A minibinder against a Spo0E-like sporulation regulatory protein

The target was the Spo0E-like sporulation regulatory protein of Hydrogenispora ethanolica.

Target sequence: MDKKSLQSFLLYHILHSKLQETMSQIAEKNESTLKQQIAASRARLQCLWNLHGHTNPVVLAASIELDELLNRYHRQNKTQDLNLDSPD

Starting binder sequence: DEEEEMIEELKEMIREMMRKYAPHDEDREAAKAMIMRAFSKYKRVLDRMDEGPDEDLEEELGEVSEELIDVVDDMLEFVLENVDAYLAALAQ

Predicted starting complex, target first:
């Protein structure tokens, strides 16, 4: 491999790896933020339930919000597992 | 020709990342222009090397490679800062 080709392949590998690492960091930040939102939603639901009781419409709305966040979180994790268990 | 395909792939990845994650403003356009200029400098050295081997051109190729990496590093830092600001706003 001549020096032109070696340098270009090295540059490609370096830049491609940096771009993919950054995309991975963004995905991790999104997941961490979603986990924080879930924790906050659970706390809010518990607080509202303690104040108003489980049949109050405000508690029901908070429960629906939590369910939506949990569904989002599970979809992210399921997509990440998609091709790991393929048979040979 | 393989080098040109690699360069175009990298350019497209950078354009897409900036479209998704950088604010649509003067700073984004300035960063994009700097990166595309750095790619153009690299390609011009490649084209000159195709006319024949030259030890000075090999050194220049390394120098423009480092410049391109530095400009991309600056862009990636800009992208991550913008993502951090967006996610921080959502936590409020």
């Amino acid at each position: 491999m001549d020096k032109k080709s070696l340098q270009s392949f090295l540059l490609y590998h370096i830049l491609h790896s940096k771009l993919q690492e950054t995309m991975s960091q963004i995905a991790e930040k999104n997941e961490s933020t979603l986990k924080q939102q879930i924790a906050a939603s659970r706390a809010r639901l518990q607080c509202l339930w303690n104040l108003h009781g489980h049949t109050n419409p405000v508690v029901l709305a908070a429960s629906i919000e939590l369910d939506e966040l949990l569904n989002r979180y599970h979809r992210q994790n399921k997509t990440q597992d998609l091709n790991l268990d393929s048979p040979d | 020709d393989e080098e040109e395909e690699m360069i175009e792939e990298l350019k497209e990845m950078i354009r897409e990342m900036m479209r998704k994650y950088a604010p649509h403003d003067e700073d984004r356009e300035a960063a994009k222009a700097m990166i595309m200029r750095a790619f153009s400098k690299y390609k011009r050295v490649l084209d000159r090397m195709d006319e024949g081997p030259d030890e000075d051109l090999e050194e220049e190729l390394g120098e423009v490679s480092e410049e391109l990496i530095d400009v991309v590093d600056d862009m990636l830092e800009f992208v991550l800062e913008n993502v951090d600001a967006y996610l921080a706003a959502l936590a409020q």

All structures and binding effects described here were computed rather than measured.

The first design made the replacements L10S+L46F+L61F+L87I in the starting binder, which served as the reference. Leu10, in helix 1, had touched the target's Tyr12, Leu15 and His16. Leu46, in helix 2, had met target Lys4, while in helix 3 Leu61 had met target Gln7 and Leu87 target Lys29, Asn30 and Thr33. Predicted binding went down. The phenylalanines and Ile87 kept their predecessors' partners, but Ser10 only grazed the target. A small polar side chain probably left that largely nonpolar patch uncovered, although no replacement was tested alone.

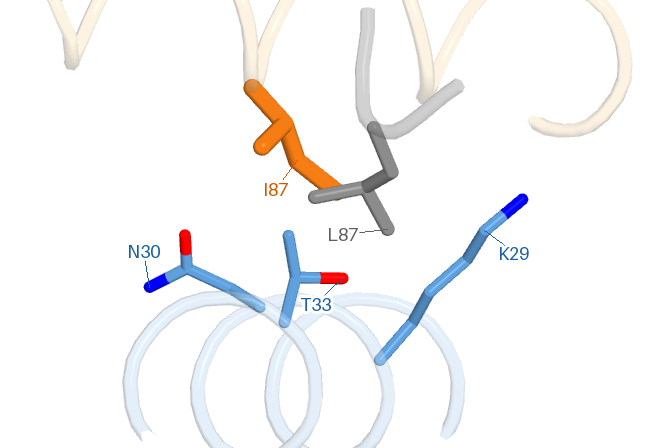
L87I beside target Lys29, Asn30 and Thr33, with the old binder laid onto the new pose, the old side chain gray, the new one orange and target residues blue. Only one of the repeated predictions is pictured each time, with dashes for its possible hydrogen bonds; the text follows the consensus of the predictions, so the two can differ.

In M13H+M17Y+L61W+G62Q, Met13 had contacted the target's His16 and Leu19, and Met17 its Leu19, Thr22 and Met23. Leu61 had rested against target Gln7, which Gly62 only brushed. Computed binding was far worse than that of the reference. His13 made only faint contact, whereas Tyr17 kept the same partners and Trp61 added target Lys3 and Lys4. Rigid rings may have fitted less well than the flexible chains they replaced.

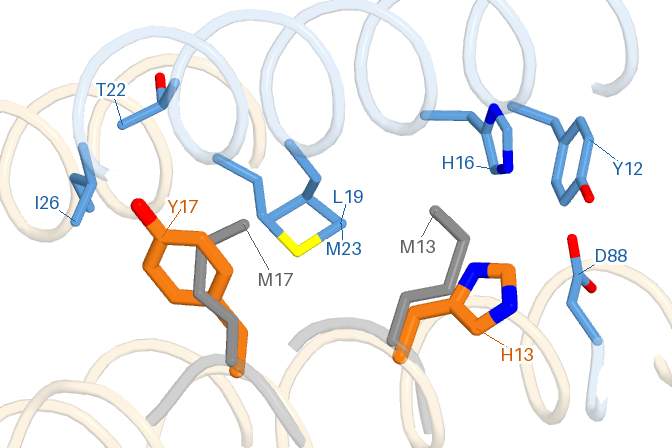
M17Y and M13H near target Tyr12, His16, Leu19, Thr22, Met23 and Ile26, with the old binder laid onto the new pose.

Y21R+E58N+L61I+I69E altered Tyr21, which had touched target Ile26, and Glu58, which had formed a salt bridge with target Lys3. It also changed Leu61, beside target Gln7, and Ile69, set against target Leu11, Ile14 and Leu15. These replacements yielded a much looser predicted binder. The complex could not be modelled reliably, so its contacts were unknown. One plausible cause was the cost of stripping water from a charged glutamate among hydrophobic residues.

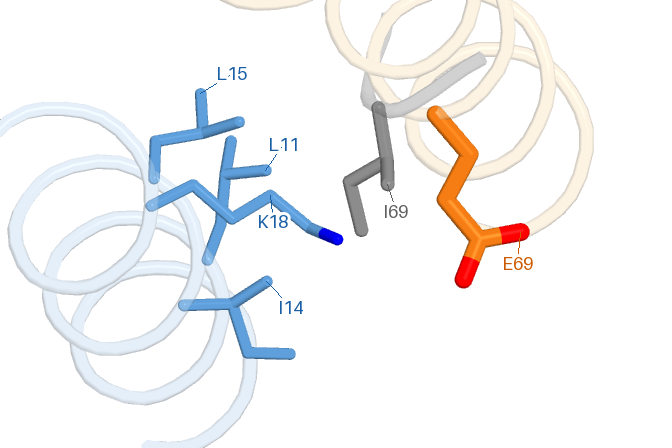
I69E near target Leu11, Ile14, Leu15 and Lys18, with the variant laid onto the earlier design's pose.

The design M6T+M13L+D73M+V83A changed Met6, which had lain against the target's Ser8 and Tyr12, and Met13, against its His16 and Leu19. In helix 3, Asp73 had formed a salt bridge with target Lys18, and Val83 had touched target Ile26. Modelled binding was sharply down. Thr6 kept only Tyr12, Leu13 kept only Leu19, and Ala83 still reached Ile26. Met73 touched Lys18 but could not pair with its charge, a loss that may have compounded the reduced contact along helix 1.

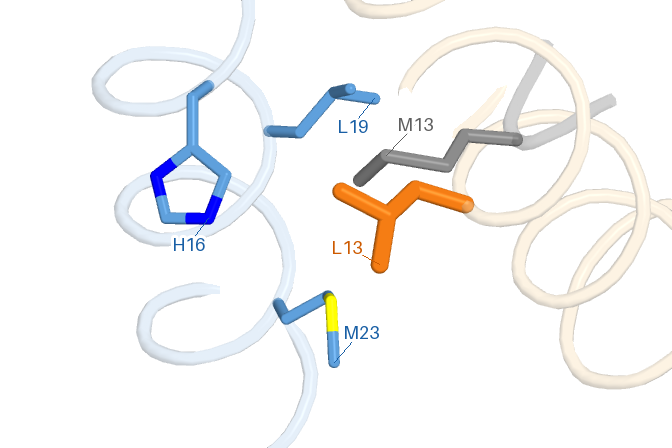
M13L beside target His16, Leu19 and Met23.

M6A+Y21N+K43R+V83I revisited Met6, next to target Ser8 and Tyr12, and Tyr21 and Val83, both next to target Ile26. Lys43 had no persistent partner. The prediction was for essentially unchanged binding. Ala6 still touched Tyr12, Asn21 and Ile83 both reached Ile26, and Arg43 stayed clear. Large side chains thus seemed dispensable at binder positions 6 and 21.

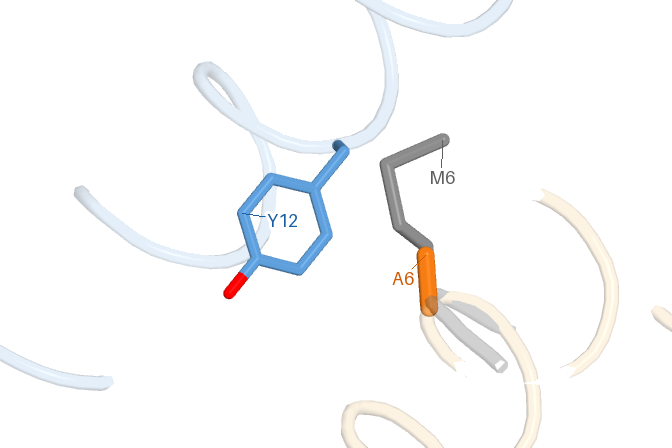
M6A beside target Tyr12, with the old binder laid onto the new pose.

In M75W+D84Y, Met75 had only skimmed target Leu19, while Asp84 had formed a salt bridge with target Lys29. Predicted binding stayed about where it was. Trp75 found no lasting contact, and Tyr84 lay against Lys29. An aromatic ring can cover the hydrocarbon part of a lysine, which may have offset the lost charge pair.

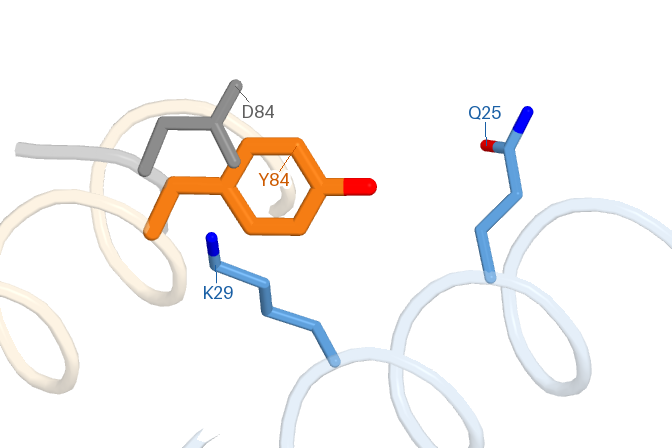
D84Y beside target Gln25 and Lys29.

M6F+M17I+D50Q+S65F replaced Met6, at target Ser8 and Tyr12, and Met17, at target Leu19, Thr22 and Met23. Asp50 had made a salt bridge to target Lys4, and Ser65 a hydrogen bond to target Gln7. Expected binding was worse than that of the reference. Phe6 kept its partners, Ile17 lost Thr22, and Gln50 held Lys4 through a neutral hydrogen bond. Phe65 gave up Gln7 for target Leu10, Leu11 and Ile14. The added nonpolar contact apparently did not repay what was lost.

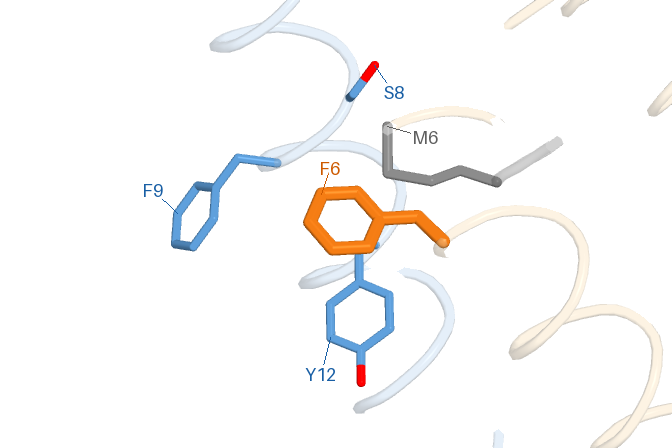
M6F beside target Ser8, Phe9 and Tyr12.

M6E+L87A changed opposite ends of the binder, where Met6 had touched the target's Ser8 and Tyr12, and Leu87 its Lys29, Asn30 and Thr33. The pair yielded a binder predicted to be roughly equivalent to the reference. Glu6 retained Tyr12, and Ala87 scarcely reached Thr33. Binder Val83 and Leu90 picked up target Lys29 and Thr33, respectively, perhaps compensating for the missing leucine.

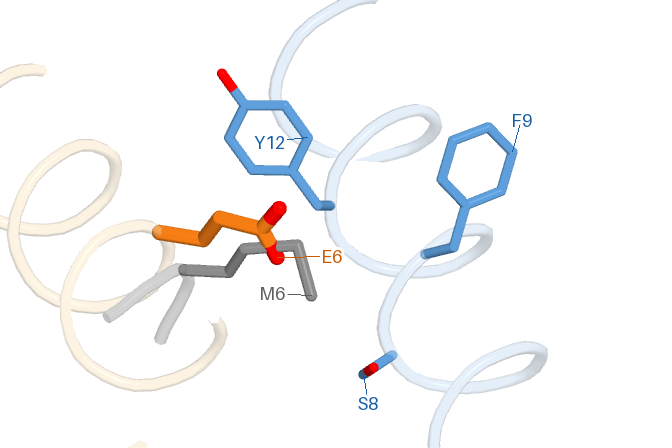
M6E beside target Ser8, Phe9 and Tyr12.

In F39A+D73N, Phe39 of helix 2 had made marginal contact with target Leu15, and Asp73 had paired with target Lys18. Computed binding was down relative to the reference. Ala39 lost touch with the target, Asn73 offered Lys18 a hydrogen bond in place of the salt bridge, and helix 1 shed contacts with target Ser8, Tyr12 and His16. As with Met73, the missing charge was a candidate cause, but removing Phe39 could also have loosened the binder's own core.

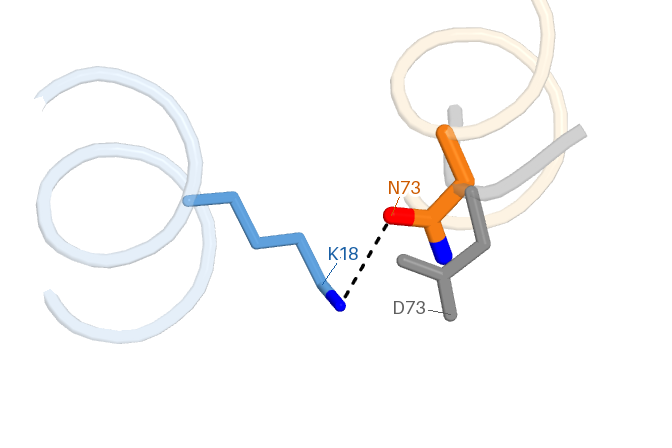
D73N beside target Lys18.

M6Q+A91L combined a replacement of Met6, adjoining target Ser8 and Tyr12, with one of Ala91, which had no regular contact at the end of helix 3. Here the prediction was that binding went up, and this design became the reference. Gln6 touched only Tyr12, while Leu91 reached target Thr33 and Gln36. Since Ala6 and Glu6 had kept the same contact in designs that gained nothing, the extension of the interface by leucine was the likelier explanation, though it was not isolated.

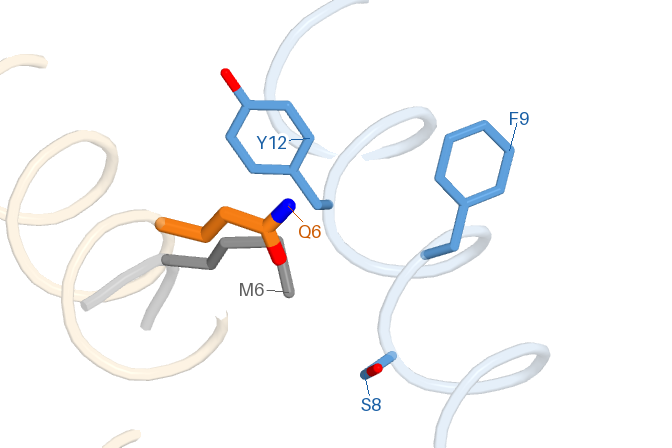
M6Q beside target Ser8, Phe9 and Tyr12.

Y21M+L46D altered Tyr21, which had met target Ile26, and Leu46, which had lain along target Lys4. Predicted binding fell. Met21 made no stable contact, and Asp46 formed a salt bridge with Lys4, while distant binder Leu91 lost target Thr33 and Gln36. That lysine already had binder Asp50 as a partner, so another acid may have been worth less than a well-fitted leucine.

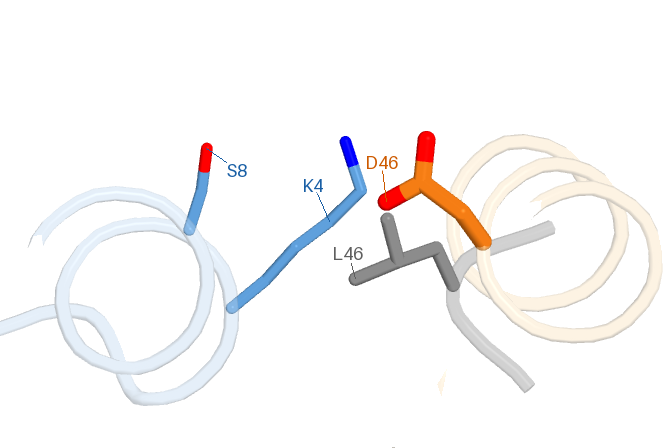
L46D beside target Lys4 and Ser8.

In E9Y+M17F+V83S+L87Q, Glu9 had formed a hydrogen bond with target Tyr12, and Met17 had covered target Leu19, Thr22 and Met23. Val83 had touched target Ile26, and Leu87 target Lys29 and Thr33. Modelled binding was weaker than that of the reference. Tyr9 stayed against Tyr12 without the hydrogen bond, and Phe17 added Ile26. Ser83 and Gln87 largely left the target, so a poorer hold by the end of helix 3 may have contributed.

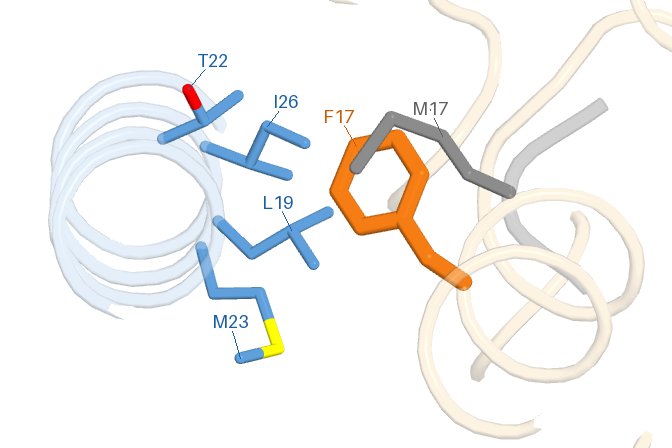
M17F beside target Leu19, Thr22, Met23 and Ile26.

L10I+M13Q+V79L+L87N changed Leu10, against the target's Tyr12, Leu15 and His16, and Met13, against its His16, Leu19 and Gln20. Val79 had brushed target Ile26, and Leu87 had touched target Lys29 and Thr33. The combination yielded a tighter predicted binder and was carried forward as the reference, together with Gln6 and Leu91. Ile10 kept its partners and added Leu19, while Leu79 made no lasting contact. Gln13 kept Leu19 and formed a hydrogen bond with Gln20, and Asn87 formed hydrogen bonds with target Asn30 and Thr33. Amides can both donate and accept such bonds, and probably suited these polar sites, though no single replacement could be credited. Reach also seemed to matter, since the longer Gln87 had found no partner.

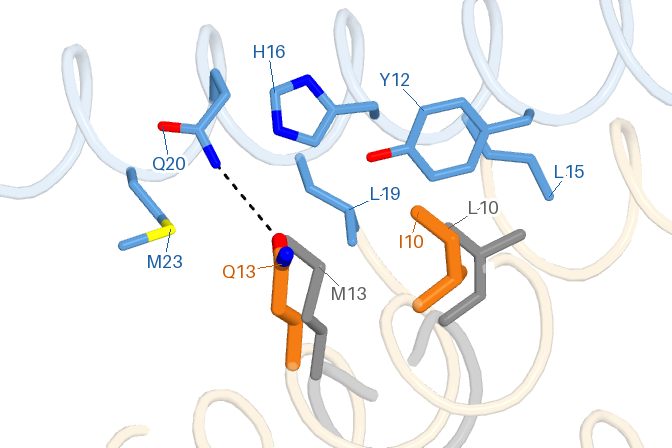
L10I and M13Q beside target Tyr12, Leu15, His16, Leu19, Gln20 and Met23.

In E16R+I69T, Glu16 had been clear of the target, and Ile69 had contacted target Leu11 and Ile14. Expected binding was about level with the reference. Arg16 remained clear, and Thr69 touched target Lys18 instead of the hydrophobic pair. Threonine, branched like isoleucine and uncharged, was perhaps easier to accommodate than the earlier glutamate.

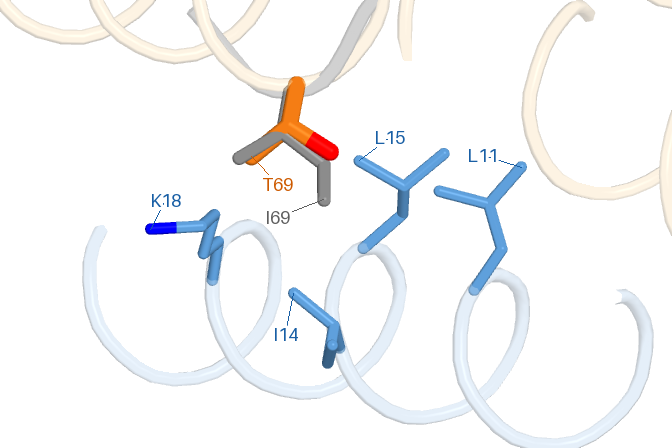
I69T near target Leu11, Ile14, Leu15 and Lys18.

E12G+K20R replaced two residues of helix 1, neither in sustained contact with the target. The computation left binding essentially flat. The new residues also stayed out of the interface, which probably explained the indifference.

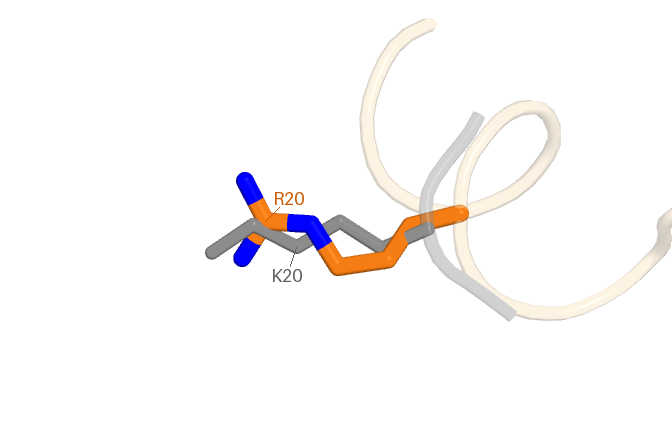
K20R, with no target residue close enough to be drawn.

E3A+Q6M+Q13M+R48K restored the original methionines and changed Glu3, beside target Ser8, and Arg48, away from the target. Gln6 had touched target Tyr12, and Gln13 had touched target Leu19 and bonded to target Gln20. Predicted binding hardly moved. Ala3 only grazed Ser8, and Lys48 made no contact. Met6 spread over target Ser8, Phe9 and Tyr12, while Met13 traded the hydrogen bond for contact with target His16, Leu19 and Gln20. Neither glutamine therefore appeared essential to the earlier gains.

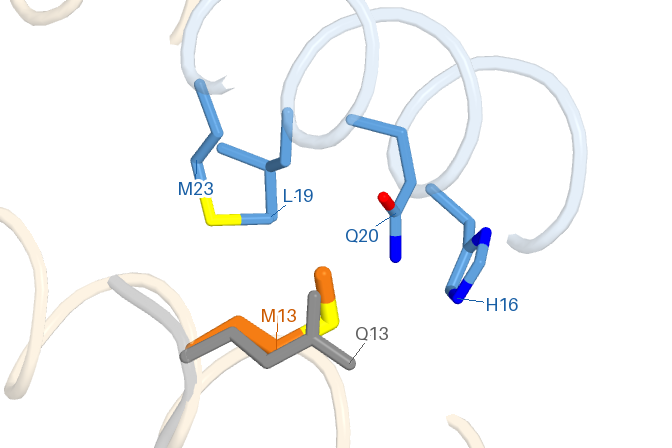
Q13M beside target His16, Leu19, Gln20 and Met23.

The best design overall was the standing reference, M6Q+L10I+M13Q+V79L+L87N+A91L. It had a confidently modelled interface and was predicted to bind better than the starting binder.

Final binder sequence: DEEEEQIEEIKEQIREMMRKYAPHDEDREAAKAMIMRAFSKYKRVLDRMDEGPDEDLEEELGEVSEELIDVVDDMLEFLLENVDAYNAALLQ

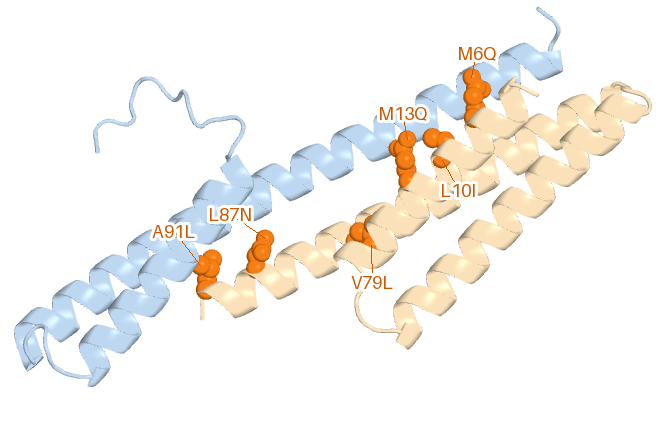
The whole final complex, with the target pale blue, the binder pale orange and side chains that differ from the start shown as orange spheres.

The predictions favored nonpolar cover for the target's helical stripe of Leu11, Leu15, Leu19, Met23 and Ile26, supplied by binder Ile10, Ile14, Met17, Tyr42, Leu68, Val72, Leu76 and Val83, several of which were never varied. Position 13 suited a long, unbranched methionine or glutamine. Among polar contacts, the predictions favored keeping binder Asp73 at target Lys18, Asp50 and Leu46 at target Lys4, and Ser65 at target Gln7. At the far end they favored binder Asn87 at target Asn30 and Thr33, with Leu91 extending over target Thr33, Gln36 and Gln37. Binder positions 6 and 84 were more forgiving.

The features to avoid, each seen only alongside other replacements, were serine at binder position 10, a charge at 69, a neutral residue at 73, a smaller side chain at 83, and rings or branching in place of Met17. Aromatic residues at 61 and 65 reached more of the target, yet appeared only in designs predicted to bind less well.